Nanobody recognition of a STAS domain helix

An isoleucine on a largely nonpolar helix lay at the centre of this site on a STAS domain-containing protein from Candidatus Falkowbacteria. A neighbouring strand and a second helix flanked it. The binder was a 124-residue nanobody. All structures and effects described here were computed, by comparing predicted interfaces, and none was measured.

Target sequence: MIKLSRKEIDMHSIPMEERGDIVILRLDGPLDPAHANALQHYLAILLTAGWKKVIIDMNEVSAILSYGCGTLTHLIKEAKQNGMQMKFFGFQPEPKAVLERNNIDKILPCYATEEEAIASFSS

Starting nanobody: QVQLQESGGGLVQAGGSLRLSCAASGRTDSIDLMGWFRQAPGKEREFVAAILWSGGFTYDADSVKGRFAISRDNAKNTVYLQMNSLKPEDTAVYYCAAKSFGGSGSLKVKFKYWGQGTQVTVSS

Here is the predicted structure of the unmutated complex.
């Protein structure tokens, strides 16, 4: 029986920062299936803990794969259904083009900067 | 199926420490996430801490942050809750819970497996 090492599993740690009632998750690297799964689990824990305002930092995301697009679409829908506001900032040009080609840019609250994403909760 | 067995509860004076254990058995290869919840008399059950089964990410509720720490022993399929600087407000029945990878990516975590609970009583 082959077991995955802790290092292989830990490759998709997601740094998290709390800013008042907002939590920021800082993704790093391509949004492949393992990375998308990790994001899903972090969001599930945060929702369980009562967080309703989440910002995803995309500045260090170099690519979004097919699976990643589907996962983002699903997570945005699930967040809305559970009263969680899920916002994004800092898309690199290629990931942004992928979202546009898949028509998910229209349902995804995107901002240029972290400050703009944070400010958007204060309207 | 997964069975969860808690241990380590008891009576402790304020400022003291306890370590709760939760041993998982059965189809543990399907567990995604484990956590601790607590319920004081007359109150709703509240989230205390969670740990991803893989990856080691932990999250503690604000009410216990800095005082409690969740951890895991991979070899024993056991999750721990180290409780330090205990306060009378921490008095509750503590429950261990687990979630398996359920199908398609729901954010609403329904913890499917629960232990029977262990009483923690913190006297002043």
């Amino acid at each position: 029986m082959i077991k995955l090492s802790r290092k292989e599993i830990d490759m998709h740690s997601i740094p998290m920062e709390e800013r008042g009632d907002i939590v920021i998750l800082r993704l790093d690297g391509p949004l492949d299936p393992a990375h998308a799964n990790a994001l899903q689990h972090y969001l599930a824990i945060l929702l369980t803990a009562g967080w309703k305002k989440v910002i995803i930092d995309m500045n260090e995301v170099s690519a979004i794969l097919s699976y990643g697009c589907g996962t983002l679409t699903h997570l945005i829908k699930e967040a809305k259904q559970n009263g969680m506001q899920m916002k994004f900032f800092g898309f690199q040009p290629e990931p942004k083009a992928v979202l546009e080609r898949n028509n998910i840019d229209k349902i995804l609250p995107c901002y240029a900067t972290e400050e703009e994403a944070i400010a958007s909760f204060s309207s | 199926q997964v069975q969860l067995q808690e241990s380590g509860g008891g009576l402790v004076q304020a400022g003291g420490s306890l370590r709760l254990s939760c041993a998982a058995s059965g189809r543990t290869d399907s567990i995604d996430l484990m956590g601790w919840f607590r319920q004081a008399p007359g109150k709703e059950r509240e989230f205390v801490a969670a740990i991803l089964w893989s990856g080691g990410f932990t999250y503690d509720a604000d009410s216990v942050k800095g005082r409690f720490a969740i951890s895991r022993d991979n070899a024993k399929n056991t999750v721990y809750l180290q409780m330090n600087s205990l306060k009378p407000e921490d008095t509750a029945v503590y429950y261990c819970a687990a979630k398996s990878f359920g199908g398609s990516g729901s954010l609403k975590v329904k913890f499917k497996y629960w232990g029977q609970g262990t009483q923690v009583t913190v006297s002043s």

Numbering runs sequentially along each chain and follows no antibody scheme. At the outset, the nanobody's CDR1 and CDR2 surrounded that isoleucine, the target's Ile45, while CDR3 reached across to the helix bearing His74 and Glu78. Each design was made from the working design, the best so far, and compared with it. Edited residues always belong to the nanobody, and the residues they touch to the target.

1. L52F/F57Y/F111I altered Leu52 in CDR2, which lay against His41, Tyr42 and Ile45, the nearby Phe57, which covered Met16, Tyr42 and Ile45, and Phe111 in CDR3, which touched Thr48. Predicted affinity was lower. The nanobody could not be placed reliably, so crowding around Ile45 by two enlarged side chains remained only a possible cause.

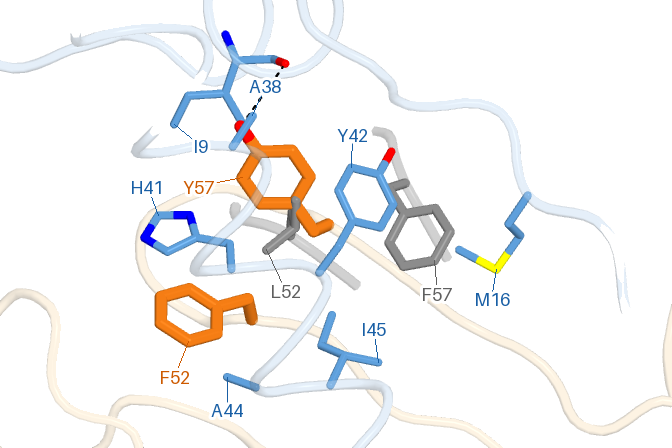
F57Y and L52F near target Met16, His41, Tyr42 and Ile45, with old side chains in gray, new ones in orange and target residues in blue. Throughout, dashed lines are the polar contacts of just the one model drawn; the discussion ignores those that don't recur across predictions.

2. F57I/Y59N/L107V shrank Phe57 and two other well-connected residues. Tyr59 in CDR2 rested on Met16, Ile45, Leu46, Ala49 and Trp51 and hydrogen-bonded to Glu18 and Trp51, while Leu107 in CDR3 sat among Leu43, Ala44, Leu75, Glu78 and Ala79. The result was a large predicted loss. No dependable binding mode emerged, plausibly because both loops gave up nonpolar surface at once.

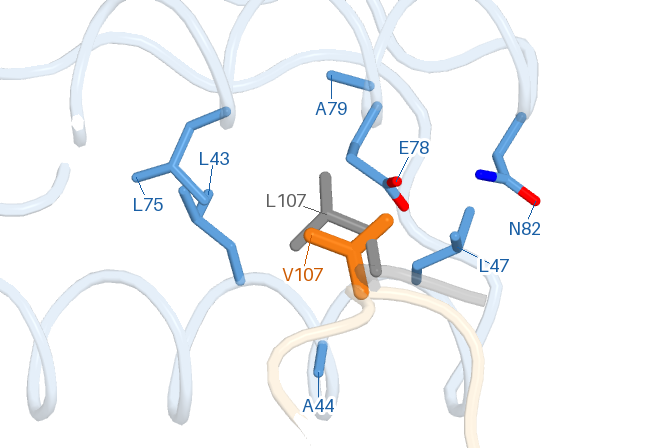
L107V among target Leu43, Ala44, Leu75, Glu78 and Ala79.

3. F57G/Y59Q/G105S replaced the two CDR2 aromatics over Met16 and Ile45, along with Gly105 in CDR3, whose backbone hydrogen-bonded to His74. These edits were predicted to diminish binding sharply. The complex was too uncertain to read, but neither glycine nor glutamine offers a ring's broad face, so the nonpolar patch was probably left poorly covered.

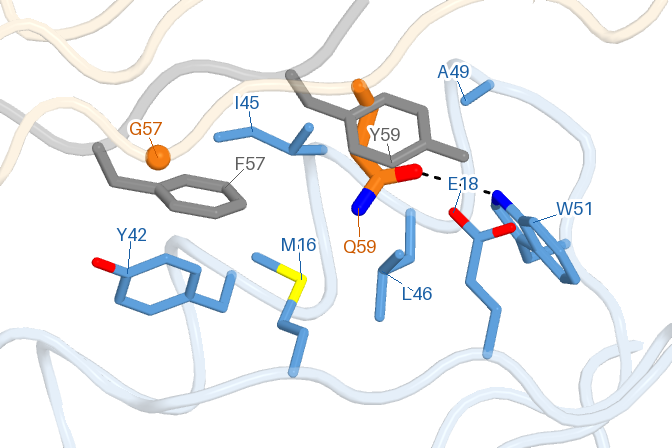
Y59Q and F57G beside target Met16, Glu18, Tyr42, Ile45 and Trp51.

4. F57Y/S104Y added a hydroxyl to the ring over Met16, Tyr42 and Ile45, and enlarged Ser104, another CDR3 residue with a backbone hydrogen bond to His74. The pair was predicted to be harmful. With no trustworthy model of the contacts, neither tyrosine could be singled out.

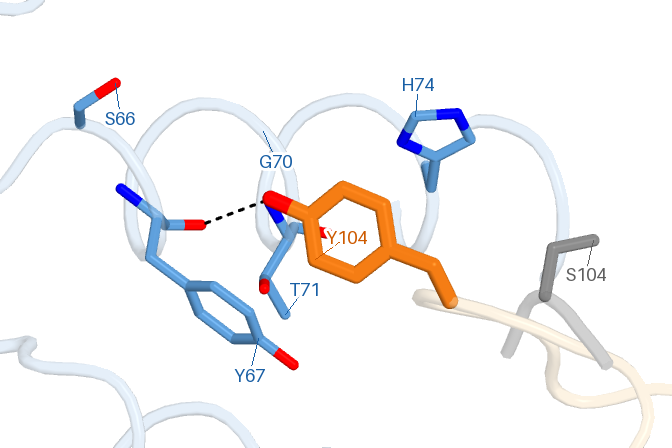
S104Y near target Tyr67, Thr71 and His74.

5. S106Q/L107V changed Ser106, which only grazed Gln40, His74 and Glu78, and Leu107, which lay between the two target helices. Predicted affinity was essentially unchanged, and the edits were not kept. Gln106 made a backbone hydrogen bond to Gln40, Val107 touched Gln40 and Glu78, and the nanobody's Val109 reached Leu47. These contacts may have offset the shorter reach of valine.

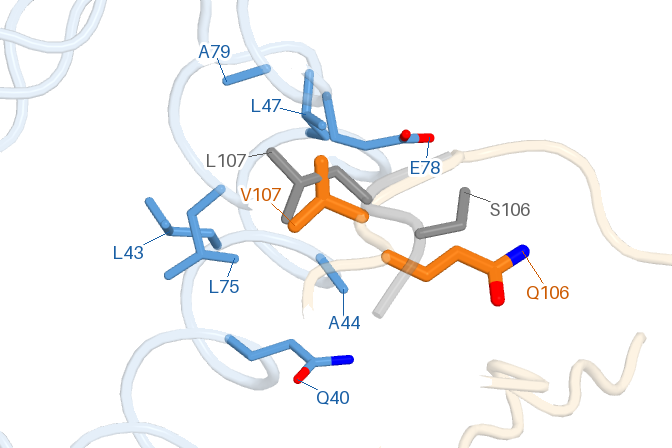
L107V and S106Q with target Gln40, Leu43, Leu47 and Glu78.

6. L33W/F57L enlarged Leu33 in CDR1 and trimmed Phe57, both of which pressed on Ile45. A predicted loss followed. The docking was unresolved, although extra bulk on one side of Ile45 would not necessarily replace a ring removed from the other.

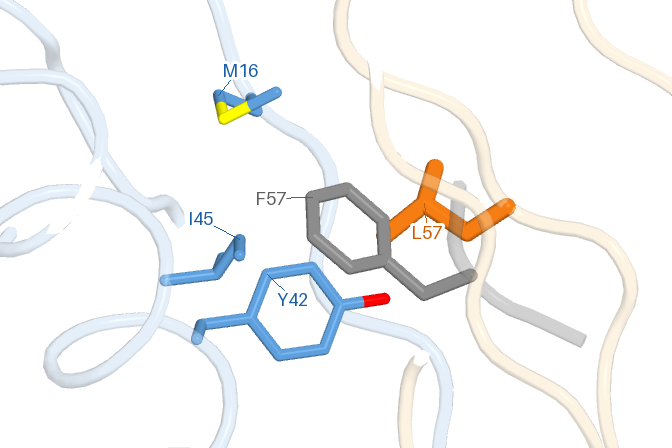
F57L against target Met16, Tyr42 and Ile45.

7. G105T/L107Q put a branched residue at the backbone contact with His74 and an amide in place of the leucine touching Leu43 and Leu75. This was predicted to diminish binding, and the model settled on no clear arrangement. Glutamine may have suited the nonpolar groove poorly, or threonine may have strained the loop.

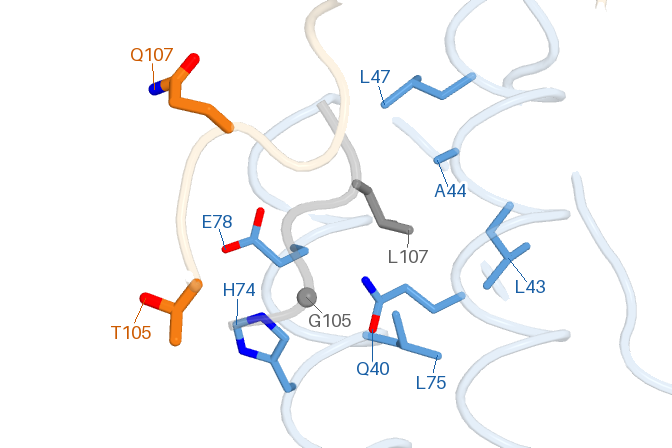
L107Q and G105T, overlaid on the earlier design's pose, near target Leu43, His74, Leu75 and Glu78.

8. D32Y/G55S/F111P involved Asp32 in CDR1, which brushed His41, Gly55 in CDR2, which had no regular partner, and Phe111 on Thr48. The combination was predicted to be harmless but brought no advantage, and it was set aside. Tyr32 met His41 and Ala44, whereas Ser55 and Pro111 made no lasting contact. The nanobody shifted, bringing its Trp53, Lys99 and Val109 to the target's Arg6, Thr48 and Asn82, respectively, but giving up contacts with Leu46, His74 and Ala79. The exchanges apparently balanced.

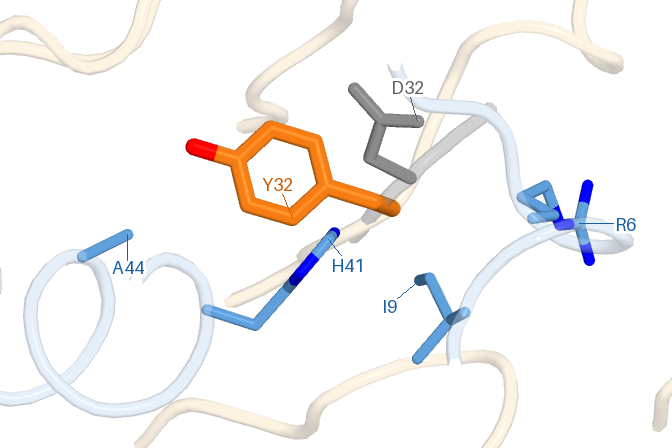
D32Y beside target His41 and Ala44.

9. F57W/S106Y placed larger aromatics at Phe57, over Met16, Tyr42 and Ile45, and at Ser106, on the fringe of Gln40, His74 and Glu78. The modelled affinity was lower. Either ring might have been too bulky, but no credible complex was available to show it.

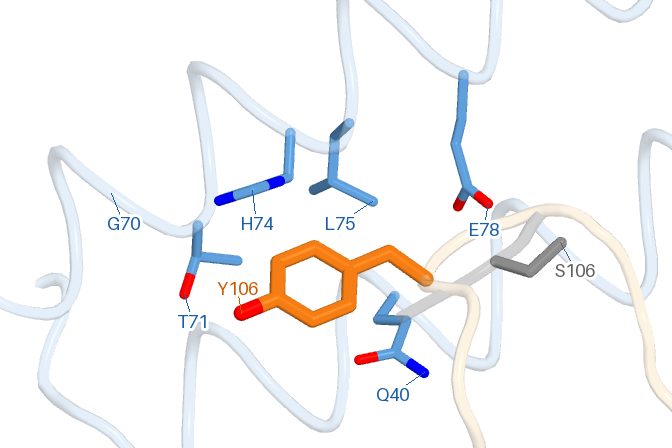
S106Y near target Gln40, His74 and Glu78.

10. G55D/V109L gave a side chain to the unengaged Gly55 and lengthened Val109, which touched Ala44 from CDR3. The edits were predicted to boost binding, and this became the working design. Asp55 lay against Ser13 and Tyr42 and hydrogen-bonded to the latter, while Leu109 spanned Ala44 and Ile45. A shift in position cost the nanobody's Leu52, Phe101 and Ser104 their respective contacts with Ile45, His41 and His74. A carboxylate is a good partner for a tyrosine hydroxyl and leucine extends nonpolar coverage, so either edit could have outweighed those losses.

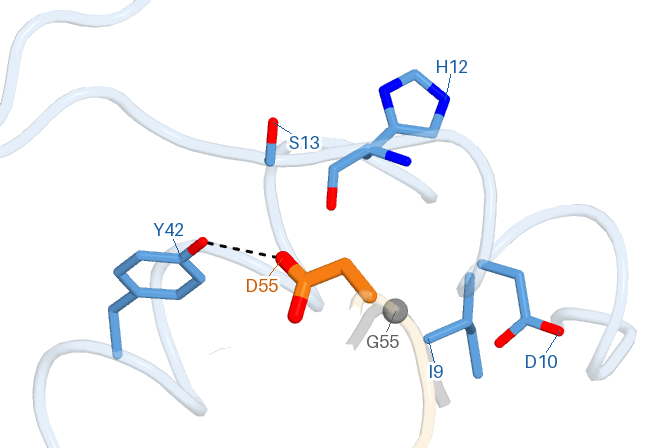
G55D beside target Ser13 and Tyr42.

11. F57Y/L107I revisited Phe57, still on Met16, Tyr42 and Ile45, and Leu107, which now touched Gln40, Leu43, Ala44, Glu78 and Ala79 and had a backbone hydrogen bond to Glu78. Predicted affinity fell. Tyr57 lost Met16, and Ile107 kept the hydrogen bond but exchanged Leu43 for Leu47. The nanobody also moved, parting its Asp55 from Ser13, Tyr59 from Leu46 and Leu109 from Ile45. Even these conservative edits seemed to loosen the fit.

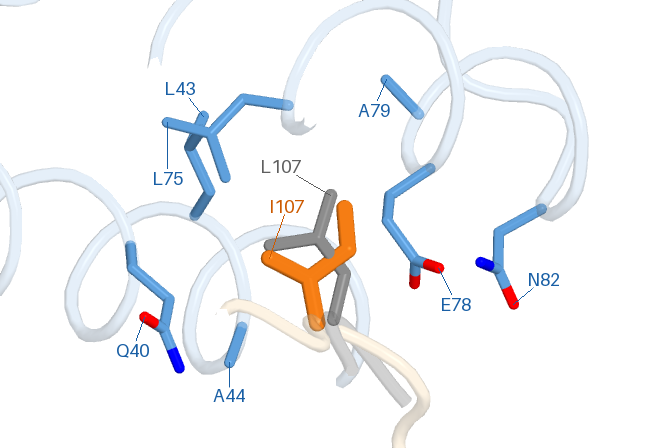
L107I among target Gln40, Leu43, Ala44, Glu78 and Ala79.

12. L33Q/L52I/L107F changed three leucines: Leu33 on Ile45, Leu52 on His41 and Tyr42, and Leu107 between the helices. The set was predicted to be very harmful and gave no convincing bound structure. New polarity beside Ile45, altered branching in CDR2 or a rigid ring in the groove could each have contributed.

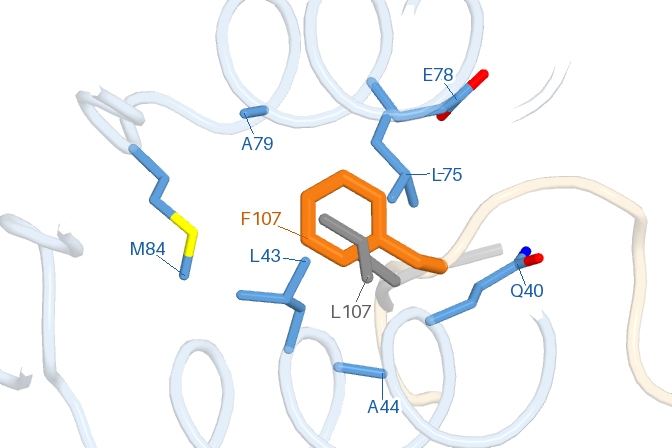
L107F among target Leu43, Ala44, Leu75 and Ala79.

13. K99V/G102S/G105S lay wholly within CDR3. Lys99 skimmed His41, Gly102 had no consistent partner, and the Gly105 backbone now hydrogen-bonded to Gln40 and His74. Predicted affinity was higher, and all three edits entered the working design. Ser105 lost the bond to Gln40 but kept the one to His74 and also nestled against that residue. Val99 and Ser102 stayed essentially clear of the target. The nanobody's Leu52 regained Ile45 and its Phe101 regained His41, although Leu109 left Ile45. Replacing two glycines may have steadied the loop, but no edit was tested alone.

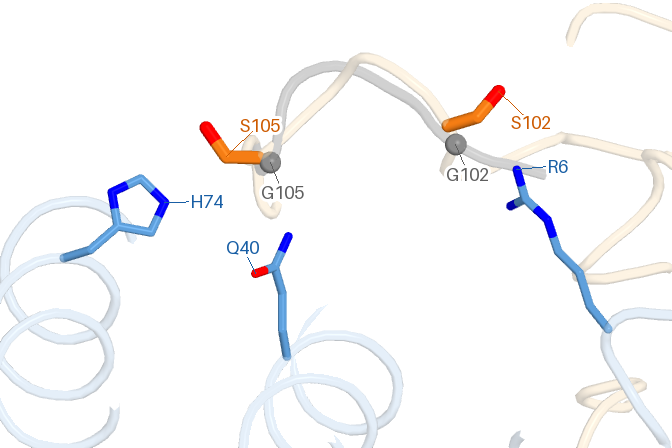
G105S and G102S with target Arg6, Gln40 and His74.

14. S54Q/S105Y/F111Q altered Ser54 in CDR2, which had no steady partner, Ser105 on His74, and Phe111, by now only just touching Thr48. The predicted loss was large. Tyr105 merely skirted His74 and its neighbours without the backbone bond, Gln54 grazed Asn37 and His41, and Gln111 found no partner. The nanobody shifted, gaining a few contacts but losing the bond from its Asp55 to Tyr42 and the packing of Phe101 on His41 and Leu109 on Ala44. The tyrosine may have been too large to sit where serine had.

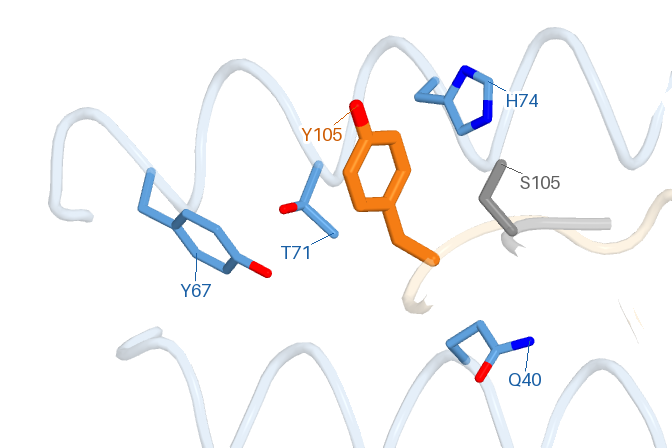
S105Y near target Gln40, Tyr67, Thr71 and His74.

15. Y59W/S105H enlarged Ser105 on His74 and Tyr59, which still packed on Met16, Leu46, Ala49 and Trp51 and hydrogen-bonded to Glu18 and Trp51. Predicted affinity was much lower. Trp59 packed broadly but made neither hydrogen bond. His105 held on to His74, and the backbones of His105 and Ser106 bonded to Gln40, while the nanobody's Leu52 lost Ile45 and Leu107 lost its bond to Glu78. Removal of the tyrosine hydroxyl was a likely cause, though the histidine may have shared responsibility.

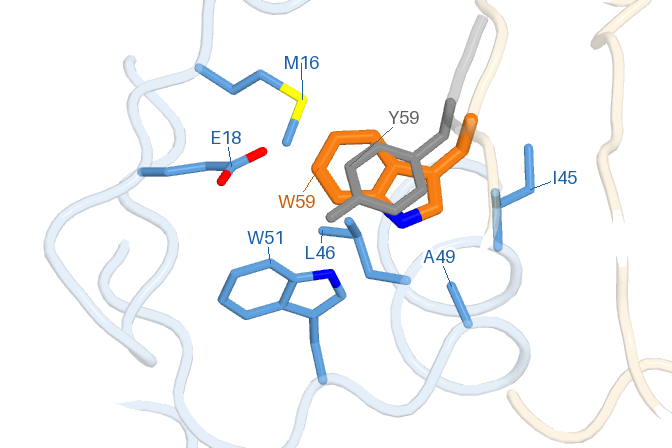
Y59W beside target Met16, Glu18, Leu46 and Trp51.

Design 13, carrying G55D/K99V/G102S/G105S/V109L, was the best overall. Its predicted affinity was far higher than that of the starting nanobody, and its interface was modelled with moderate confidence.

Final nanobody: QVQLQESGGGLVQAGGSLRLSCAASGRTDSIDLMGWFRQAPGKEREFVAAILWSDGFTYDADSVKGRFAISRDNAKNTVYLQMNSLKPEDTAVYYCAAVSFSGSSSLKLKFKYWGQGTQVTVSS

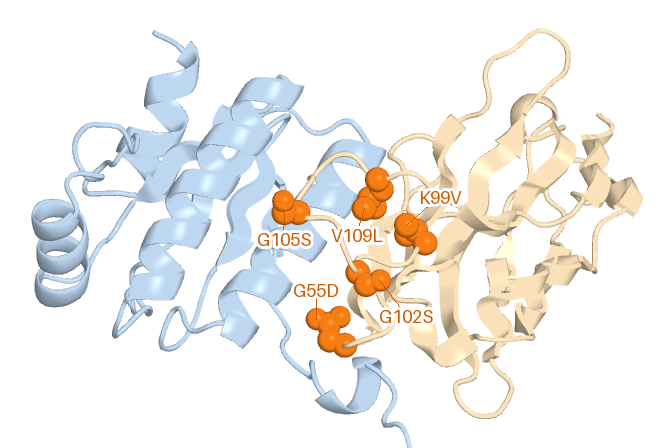
The final complex, with the target in pale blue, the nanobody in pale orange and side chains that differ from the start as orange spheres.

Although every design combined edits, the predictions favored a consistent pattern. The target's Ile45, with Met16 and Tyr42, was best covered by nonpolar side chains: leucines at nanobody positions 33 and 52 and phenylalanine at 57. Every design that replaced Phe57 was a predicted loss. Tyrosine at 59 combined packing with hydrogen bonds to the target's Glu18 and Trp51, beside a salt bridge from framework Lys65 to Glu18, while framework Phe47 covered Thr48 and Ala49. Aspartate at 55 supplied an acceptor for Tyr42. In CDR3, the predictions favored phenylalanine at 101 against His41, a small residue at 105 with its backbone on His74, and aliphatic side chains at 107 and 109 around Ala44. Leucine served at both, and valine at 107 was tolerated alongside S106Q. The changes to avoid, on this computed evidence, were replacing either CDR2 aromatic at 57 or 59, placing a ring at 105, and putting polar or aromatic side chains at 33 or 107.